# Designing a nanobody against PknD

The target is the mycobacterial serine/threonine-protein kinase PknD.

Target sequence: MLPFTGLNGPTPVAVGPGGAVYVGDYYNNRVVQLASGSFAETELPFTGLKAPAGVAVDSSGAVYVCDAYNNRVLKLSAGASTQIVLPFTELVFPTAVAVDKTGAVYVSDSPKNQILKLPAGAGSPTVLPLSGLNHPEGVAVDAAGNVYVTDSNNNRVLKLPAH

Starting nanobody, numbered sequentially rather than by an antibody scheme: QVQLVESGGGLVQAGGSLRLSCTASGRTDILNLVAWFRQAPGKEREFLATVYLIDGRTYYMDSVKGRFTISRDKGKNTVYLQMDSLKPEDTAVYYCTAFQFPYDSRRYWGQGTQVTVSS

The two are predicted to dock like this:
């Protein structure tokens, strides 16, 4: 058992560079990191979180959080003290986030039945061409750039091939 | 665990109004939001609007903003969709849905209620 303390309904988990583990501590409105090896526990300096429903970490150690009740996705660069609000507009309840090798960010906006993609440096996202979604809750991206979606209320997993 | 029943659909002339109801029963204390969708024949379900049950905030798609208003009763077990200035293109089956996360997000759709707008 990993030595996290004081968790309440921890929901999303991600592993970052060097094996650090990141957890969205959903009902405590925080994101907690546990360092590999030492197991040093650190609460990340996100501000104003409300129901962190999804978490992802990129190869630089930047942390991405679905701040679900605030209708936004946040980014915190490794070692930074100030979060960035990513330009996902019109989110209803983002439940999952993934980031690929190019820095593109993928978000599941489950109640809208949409998966959104924000390319690195872009000013706005696009809706991925996935039809018939019903409360998709999870999203992942593999090394080749293929996108995987848990289409939860259709009891299926979809793959959108790269390109 | 949660059952949803839509009502209030019917036939109305263009420019008219209808109010749809969505009544939830069961374990409604765990729901994050209630949303309205519609589906016209041969088309995908279209998200229209939502209300967040924790604070009553609302969100509307541009296609219905200013014409449709979502509201809820004081008991928080019924959500209404007031539809004004109805157009023939609003003809569809209207569904309410409930969303919960991270608990159980499955199968919270009502049976639908038909709205028909004649020109």
């Amino acid at each position: 058992m990993l030595p996290f303390t004081g968790l309440n309904g921890p929901t999303p988990v991600a592993v970052g560079p060097g094996g650090a583990v990141y957890v969205g501590d959903y009902y405590n409105n925080r994101v907690v990191q546990l360092a590999s090896g030492s197991f040093a526990e650190t609460e990340l300096p996100f501000t104003g979180l409300k129901a962190p429903a999804g978490v992802a970490v990129d190869s630089s150690g930047a942390v991405y959080v679905c701040d679900a009740y605030n209708n936004r996705v946040l980014k915190l660069s490794a070692g930074a003290s100030t979060q960035i609000v990513l330009p996902f507009t019109e989110l209803v309840f983002p439940t999952a986030v993934a980031v690929d090798k190019t820095g593109a960010v993928y978000v599941s906006d489950s109640p809208k039945n949409q998966i959104l993609k924000l390319p690195a440096g872009a000013g706005s996202p696009t809706v991925l061409p996935l039809s018939g979604l019903n409360h998709p809750e999870g999203v992942a991206v593999d090394a080749a750039g293929n996108v995987y979606v848990t289409d939860s209320n259709n009891n299926r997993v979809l793959k959108l091939p790269a390109h | 665990q949660v059952q949803l029943v839509e009502s209030g659909g019917g036939l109305v002339q263009a420019g008219g109004s209808l109010r749809l109801s969505c009544t939830a029963s069961g374990r409604t204390d765990i729901l994050n939001l209630v949303a309205w969708f519609r589906q016209a024949p041969g088309k995908e379900r279209e998200f229209l609007a939502t209300v967040y049950l924790i604070d009553g905030r609302t969100y509307y798609m541009d296609s219905v903003k200013g014409r449709f208003t979502i509201s809820r009763d004081k008991g928080k077990n019924t959500v209404y969709l007031q539809m004004d200035s109805l157009k023939p293109e609003d003809t569809a089956v209207y569904y309410c849905t409930a969303f919960q996360f991270p608990y159980d997000s499955r199968r919270y759709w009502g049976q639908g209620t038909q709205v028909t707008v004649s020109s």

The structures and all effects on binding below are a computational model's best guesses, and none was measured.

## CDR2 and the target's Y69

The first round tried Y52M in the binder's CDR2, and my read of the prediction was a probable loss in affinity. Y52 had packed against the target's Y69 and V92 and hydrogen-bonded to N71 and the V92 backbone. Methionine touched Y69 and F93 but made neither bond, which suggested that the site wanted a polar tip as well as bulk. The starting sequence remained the working design.

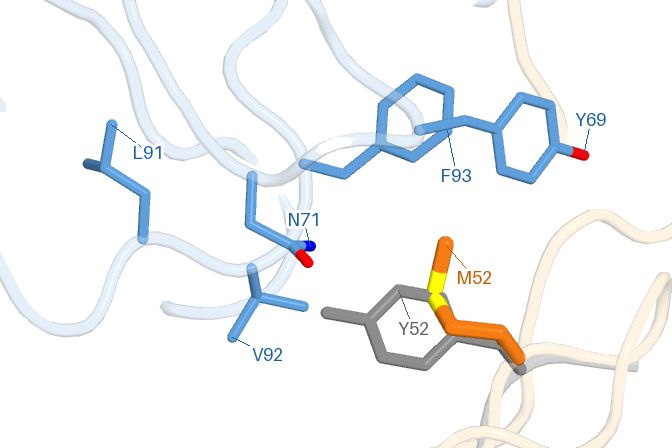
Y52M near the target's Y69, N71, V92 and F93, with the old side chain in gray, the new one in orange and target residues in blue. Only one of the repeated predictions is pictured each time, with dashes for its possible hydrogen bonds; only those that persist from model to model count as bonds in the text.

## CDR3 and the target's Y26

What F101M, in the binder's CDR3, produced in the model was weaker binding. F101 had nestled among the target's T11, Y26, A53, F93, T95 and E137, with its backbone hydrogen-bonded to Y26. Methionine kept that bond and much of the packing but lost T11 and E137. A flexible chain apparently filled this pocket less well than a flat ring, so phenylalanine stayed.

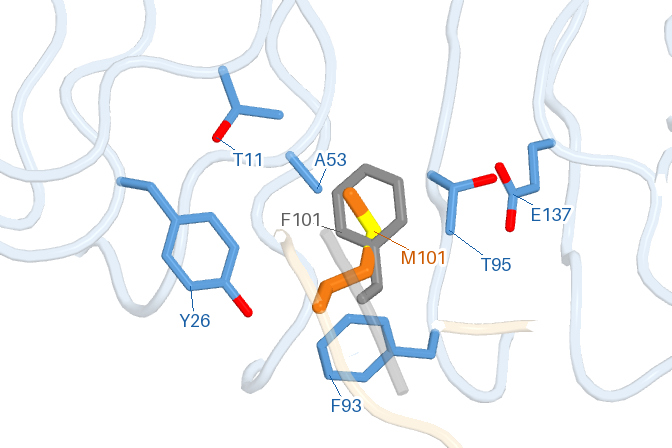
F101M among the target's T11, Y26, A53, F93, T95 and E137.

Predicted binding under F101P was badly impaired. Proline reached only the target's F93, giving up the rest of the pocket and the bond to Y26. Its small ring could not extend as far as phenylalanine's, and it may also have constrained the loop. It was discarded.

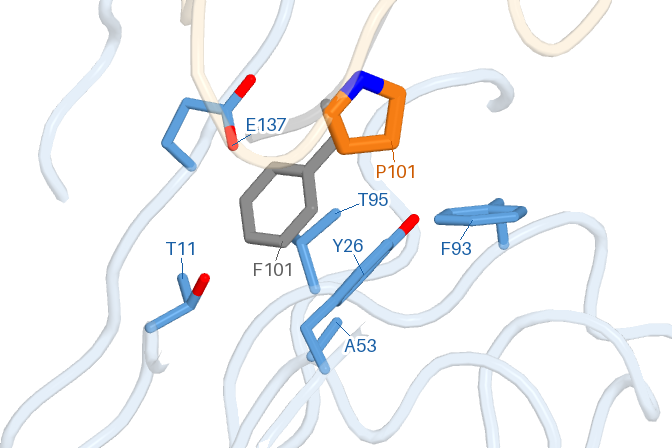
F101P with the target's T11, Y26, A53, F93, T95 and E137.

As a result of F101E, a great deal of computed affinity was lost. Glutamate abandoned the pocket contacts and instead packed against and hydrogen-bonded to the target's Y27. Burying a carboxylate beside the target's acidic E137 would presumably have been costly. A new bond from the binder's Y103 to the target's G9 backbone did not compensate, and F101 was retained.

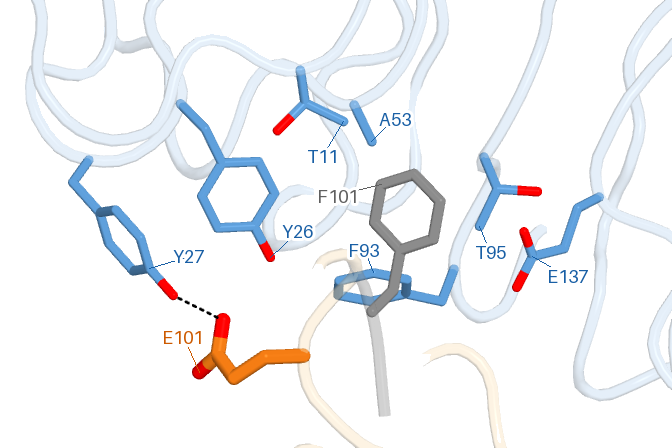
F101E with the target's Y26, Y27, F93 and E137.

With P102V, one position along the binder, expected binding stayed about where it was. Proline had rested on the target's T11 and Y26, while valine rested on Y26 and Y27. The binder's F101 lost its backbone bond to Y26, and its S105 gained a bond to the target's H135. This looked like an even trade between small nonpolar residues, and the working design kept proline.

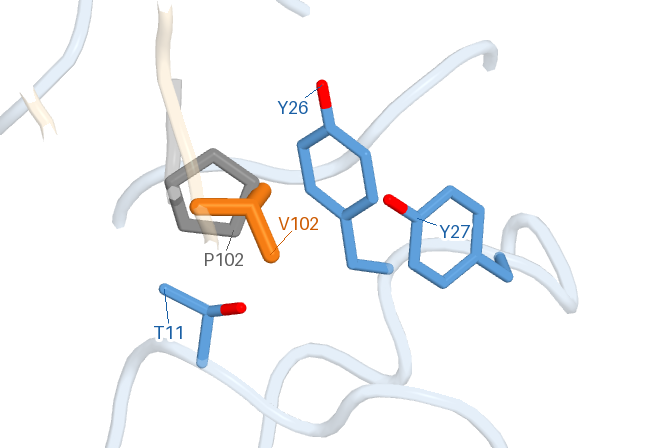
P102V beside the target's T11, Y26 and Y27.

## The two ends of CDR3

According to the structural model, A98L left binding essentially unaffected. Neither alanine nor leucine at this binder position made steady contact with the target, so the extra hydrophobic bulk seemed to have nothing to act on. It was not carried forward.

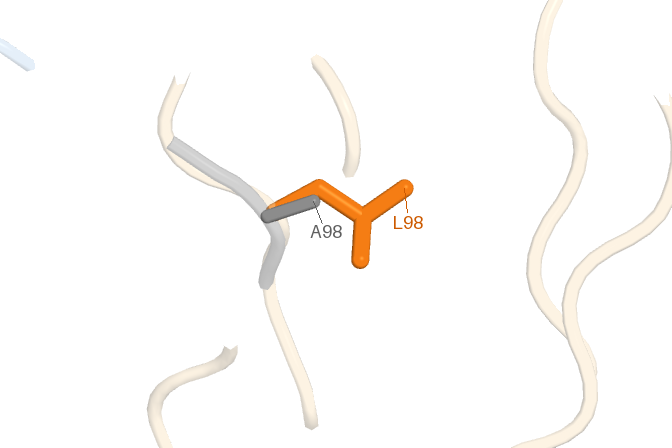
A98L, with no target residue close enough to be drawn.

My read of the prediction for R107M was a probable gain in affinity. The binder's arginine had only grazed the target's N153. Methionine packed against P111 and H135, and its backbone hydrogen-bonded to N153, while the binder's S105 gained a bond to H135. An uncharged, flexible side chain plausibly suited those two ring surfaces better than a charged one that prefers water. R107M entered the working design.

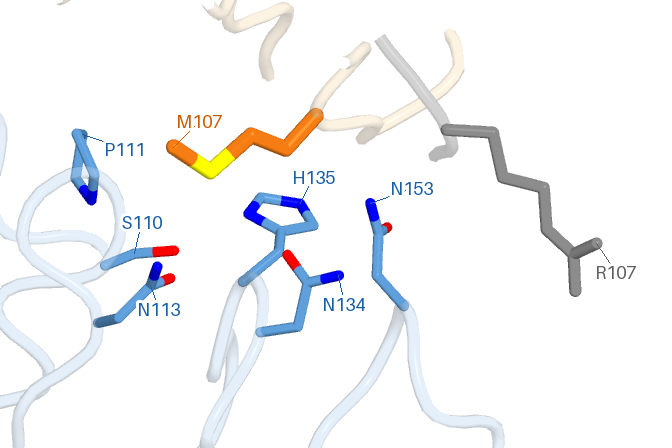
R107M near the target's P111, H135 and N153, with the old binder laid onto the new pose.

## The binder's loops around the target's F93

Tried again with M107 in place, Y52M once more produced weaker modelled binding. Here the binder's tyrosine had packed on the target's Y69 and hydrogen-bonded to N71 and the F93 backbone. Methionine again offered only packing against Y69 and F93. The same result in both backgrounds strengthened the case for a hydrogen-bonding ring, and Y52 stayed.

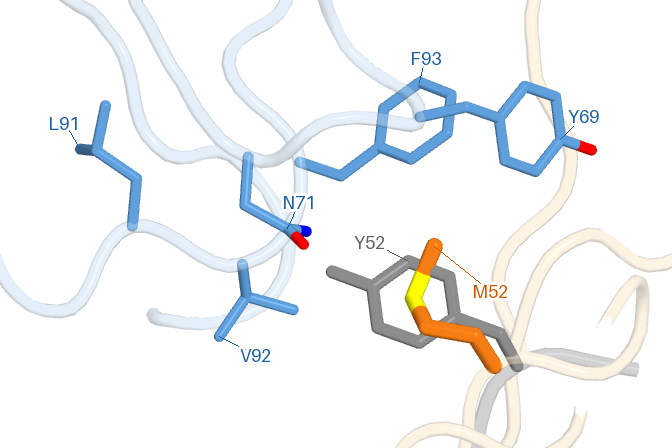
Y52M near the target's Y69, N71, V92 and F93.

Binding under L33F, in the binder's CDR1, was predicted to be severely impaired. Leucine had packed on the target's P111, and phenylalanine touched both P111 and F93. The contacts alone did not explain the drop, although a rigid ring may have crowded a space that suited leucine. The substitution was dropped.

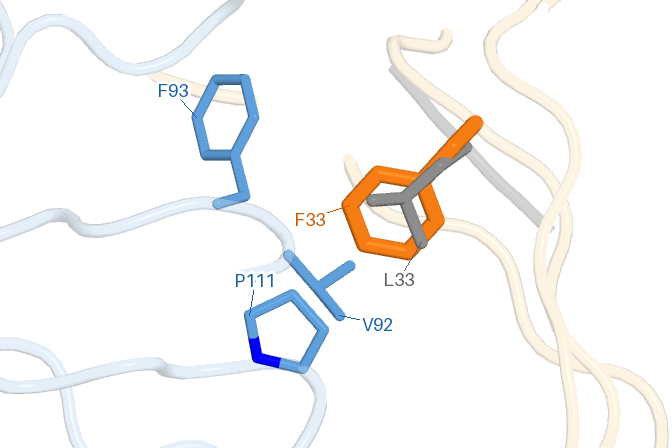
L33F beside the target's V92, F93 and P111.

As a result of F101T, predicted affinity fell sharply from that of the working design. Like proline before it, threonine touched only the target's F93 and lost the backbone bond to Y26. A short, branched side chain probably left most of the pocket empty, so the binder kept F101.

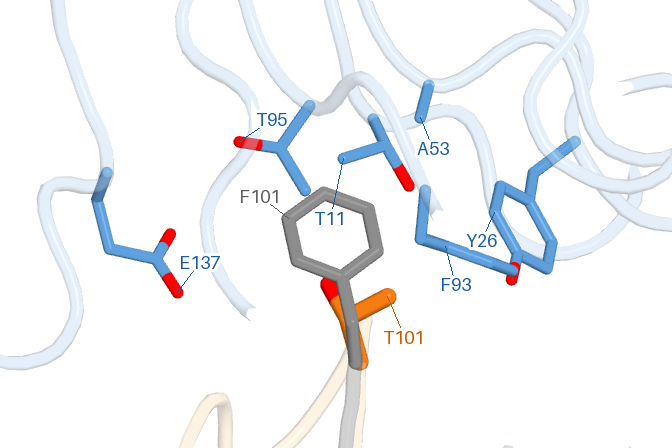
F101T among the target's T11, Y26, A53, F93, T95 and E137.

With F99N, in the binder's CDR3, computed binding went down steeply. F99 had packed across the target's F93, T95, S110, P111 and H135, whereas asparagine merely brushed F93, P111 and H135. The binder's S105 also lost its bonds to the target's H135 and E137. I took this to mean that a small amide could not replace a broad hydrophobic face, which may also have steadied the loop. F99 was kept.

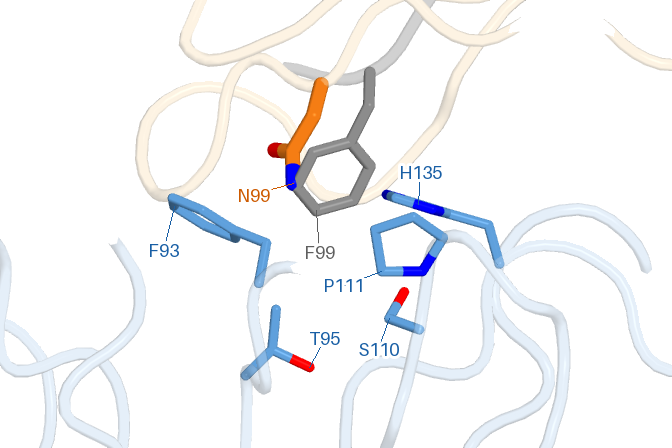
F99N with the target's F93, T95, S110, P111 and H135.

## CDR3 at the target's H135 and E137

The structural model indicated that S105V decreased binding. The binder's serine had hydrogen-bonded to the target's H135 and E137, with its backbone also bonding to H135. Valine packed against both residues but bonded to neither, and the binder's F101, P102 and W109 each lost some contact too. A histidine and a glutamate probably made better partners for a hydroxyl than for a methyl group. Serine stayed.

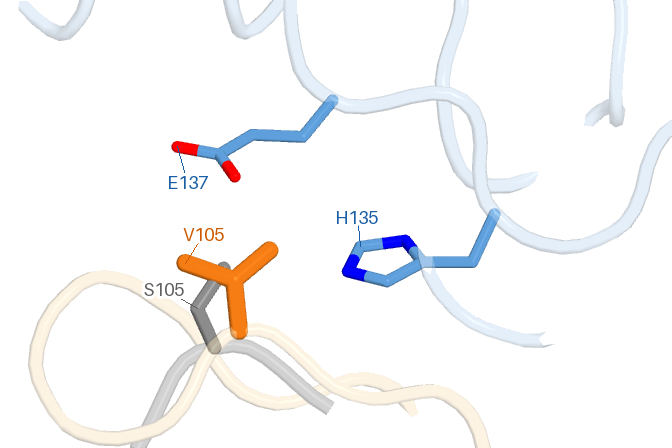
S105V beside the target's H135 and E137.

## CDR1 between the target's Y69 and P111

For N32G, I read the prediction as a large loss in affinity. The binder's N32 had hydrogen-bonded to the target's Y69 and packed against Y69 and F93. Glycine, with no side chain, hardly reached Y69, and its added flexibility may have loosened CDR1. The working design did not change.

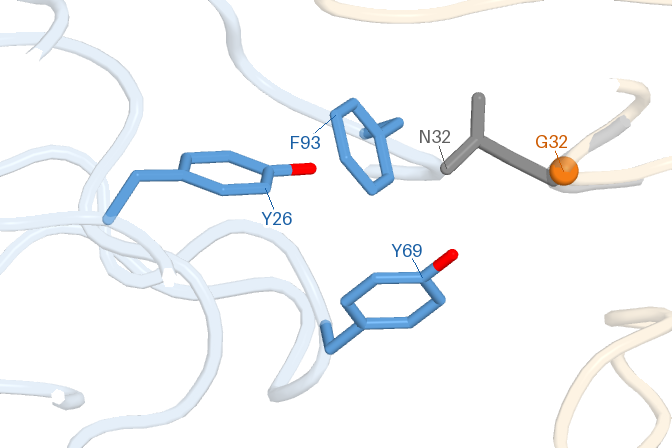
N32G near the target's Y26, Y69 and F93.

What N32K produced in the model was roughly unaltered binding. Lysine gave up the hydrogen bond and the F93 contact but still packed against the target's Y69. Taken with the glycine result, this suggested that having a side chain reach Y69 mattered more than the particular bond asparagine made. With no clear gain, the binder kept N32.

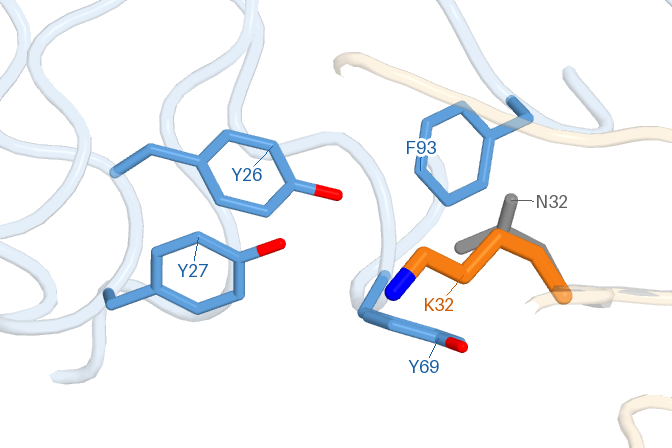
N32K near the target's Y26, Y27, Y69 and F93.

Expected binding under L33Y was greatly impaired. The binder's leucine had sat against the target's P111, but with tyrosine the model could not place the binder reliably, so there were no new contacts to interpret. Both aromatic replacements had fared poorly, which was consistent with limited room here without proving it. Leucine remained.

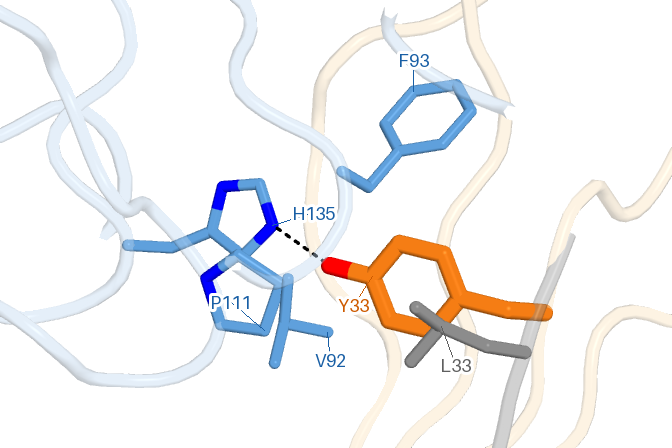
L33Y with the target's V92, F93, P111 and H135.

## Along the middle of CDR3

As a result of S105L, modelled affinity was lost. Leucine preserved the backbone bond to the target's H135 and packed on E137, but it could not make serine's side-chain bonds to either. Since valine had lacked those same bonds, the missing hydroxyl was the likeliest common cause. The binder kept S105.

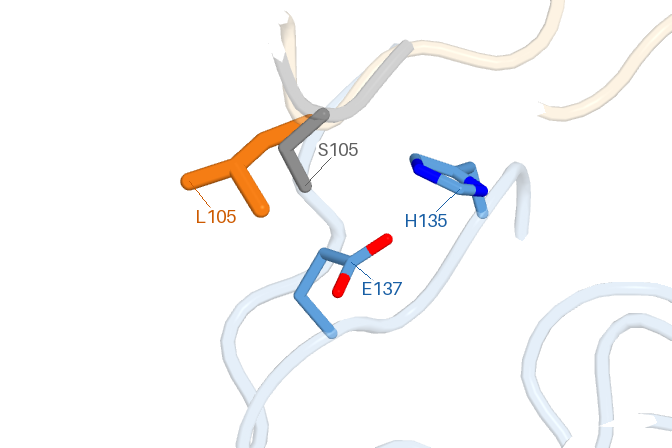
S105L beside the target's H135 and E137.

With F101W, predicted binding went down. Tryptophan touched the same pocket residues as phenylalanine and kept the backbone bond to the target's Y26. Elsewhere in the binder, however, S105 lost its bonds to the target's H135 and E137 and P102 lost the target's T11, though Y103 gained a bond to Y27. The larger ring seemed to fit at its neighbors' expense, and it was not adopted.

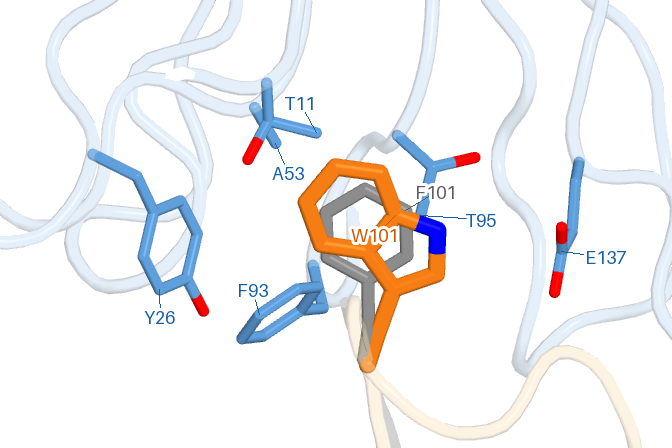
F101W among the target's T11, Y26, A53, F93, T95 and E137.

According to the structural model, D104N increased binding. Neither residue at this binder position touched the target steadily. The binder's R106 gained a backbone bond to the target's H135, while F101 lost its bond to Y26 and P102 lost contact with T11. These shifts did not clearly explain the gain, so an indirect effect of removing the negative charge was only a guess. D104N joined the working design.

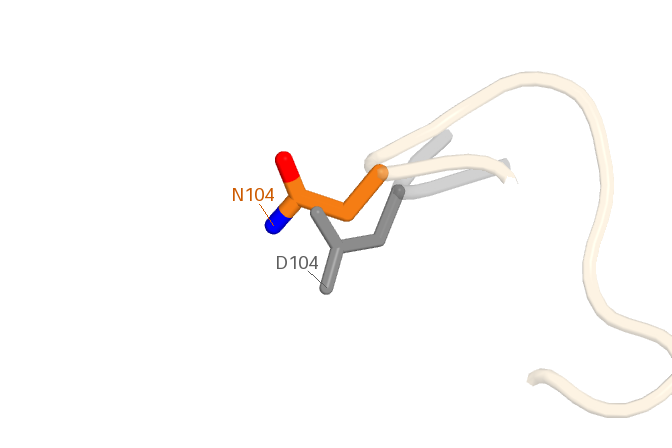
D104N, with no target residue near enough to be shown.

## The whole interface

The best design overall carried R107M and D104N. It was predicted to bind far better than the starting nanobody, and the model was confident in its interface.

Final sequence: QVQLVESGGGLVQAGGSLRLSCTASGRTDILNLVAWFRQAPGKEREFLATVYLIDGRTYYMDSVKGRFTISRDKGKNTVYLQMDSLKPEDTAVYYCTAFQFPYNSRMYWGQGTQVTVSS

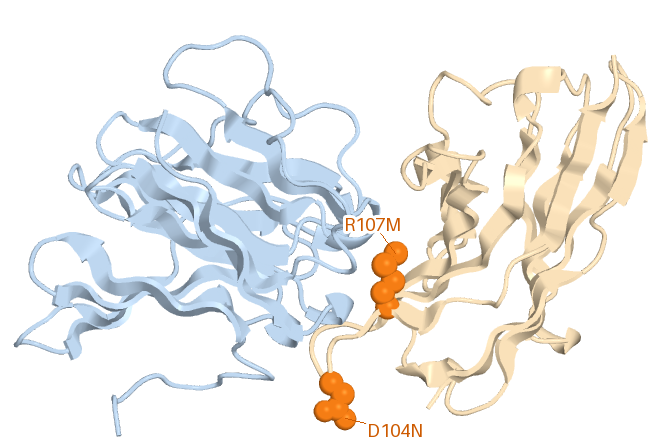
The final complex, with the target in pale blue, the binder in pale orange and the side chains that differ from the start as orange spheres.

The predictions favored a binder with phenylalanines at 99 and 101, on either side of the target's F93. F99 covered the surface around P111 and H135, while F101 filled the pocket running from T11 and Y26 to E137. Every replacement tried at 101 fared worse, with methionine and tryptophan costing less than proline, threonine or glutamate.

Around that core, the model preferred tyrosine at binder position 52 for bonding to the target's N71 and nearby backbone, serine at 105 for H135 and E137, and methionine over arginine at 107 against P111 and H135. CDR1 did best with leucine at 33 and a side chain at 32 long enough to reach the target's Y69. Neutral asparagine was favored over aspartate at 104, for unclear reasons, and positions 98 and 102 tolerated the changes tried. The binder's framework residues F37, E44, F47 and W109 also touched the target but were never varied.

The predictions argued against shrinking either central phenylalanine, putting an acid in the pocket at 101, using aromatics at 33 or glycine at 32, and trading the hydroxyls at 52 and 105 for purely nonpolar side chains.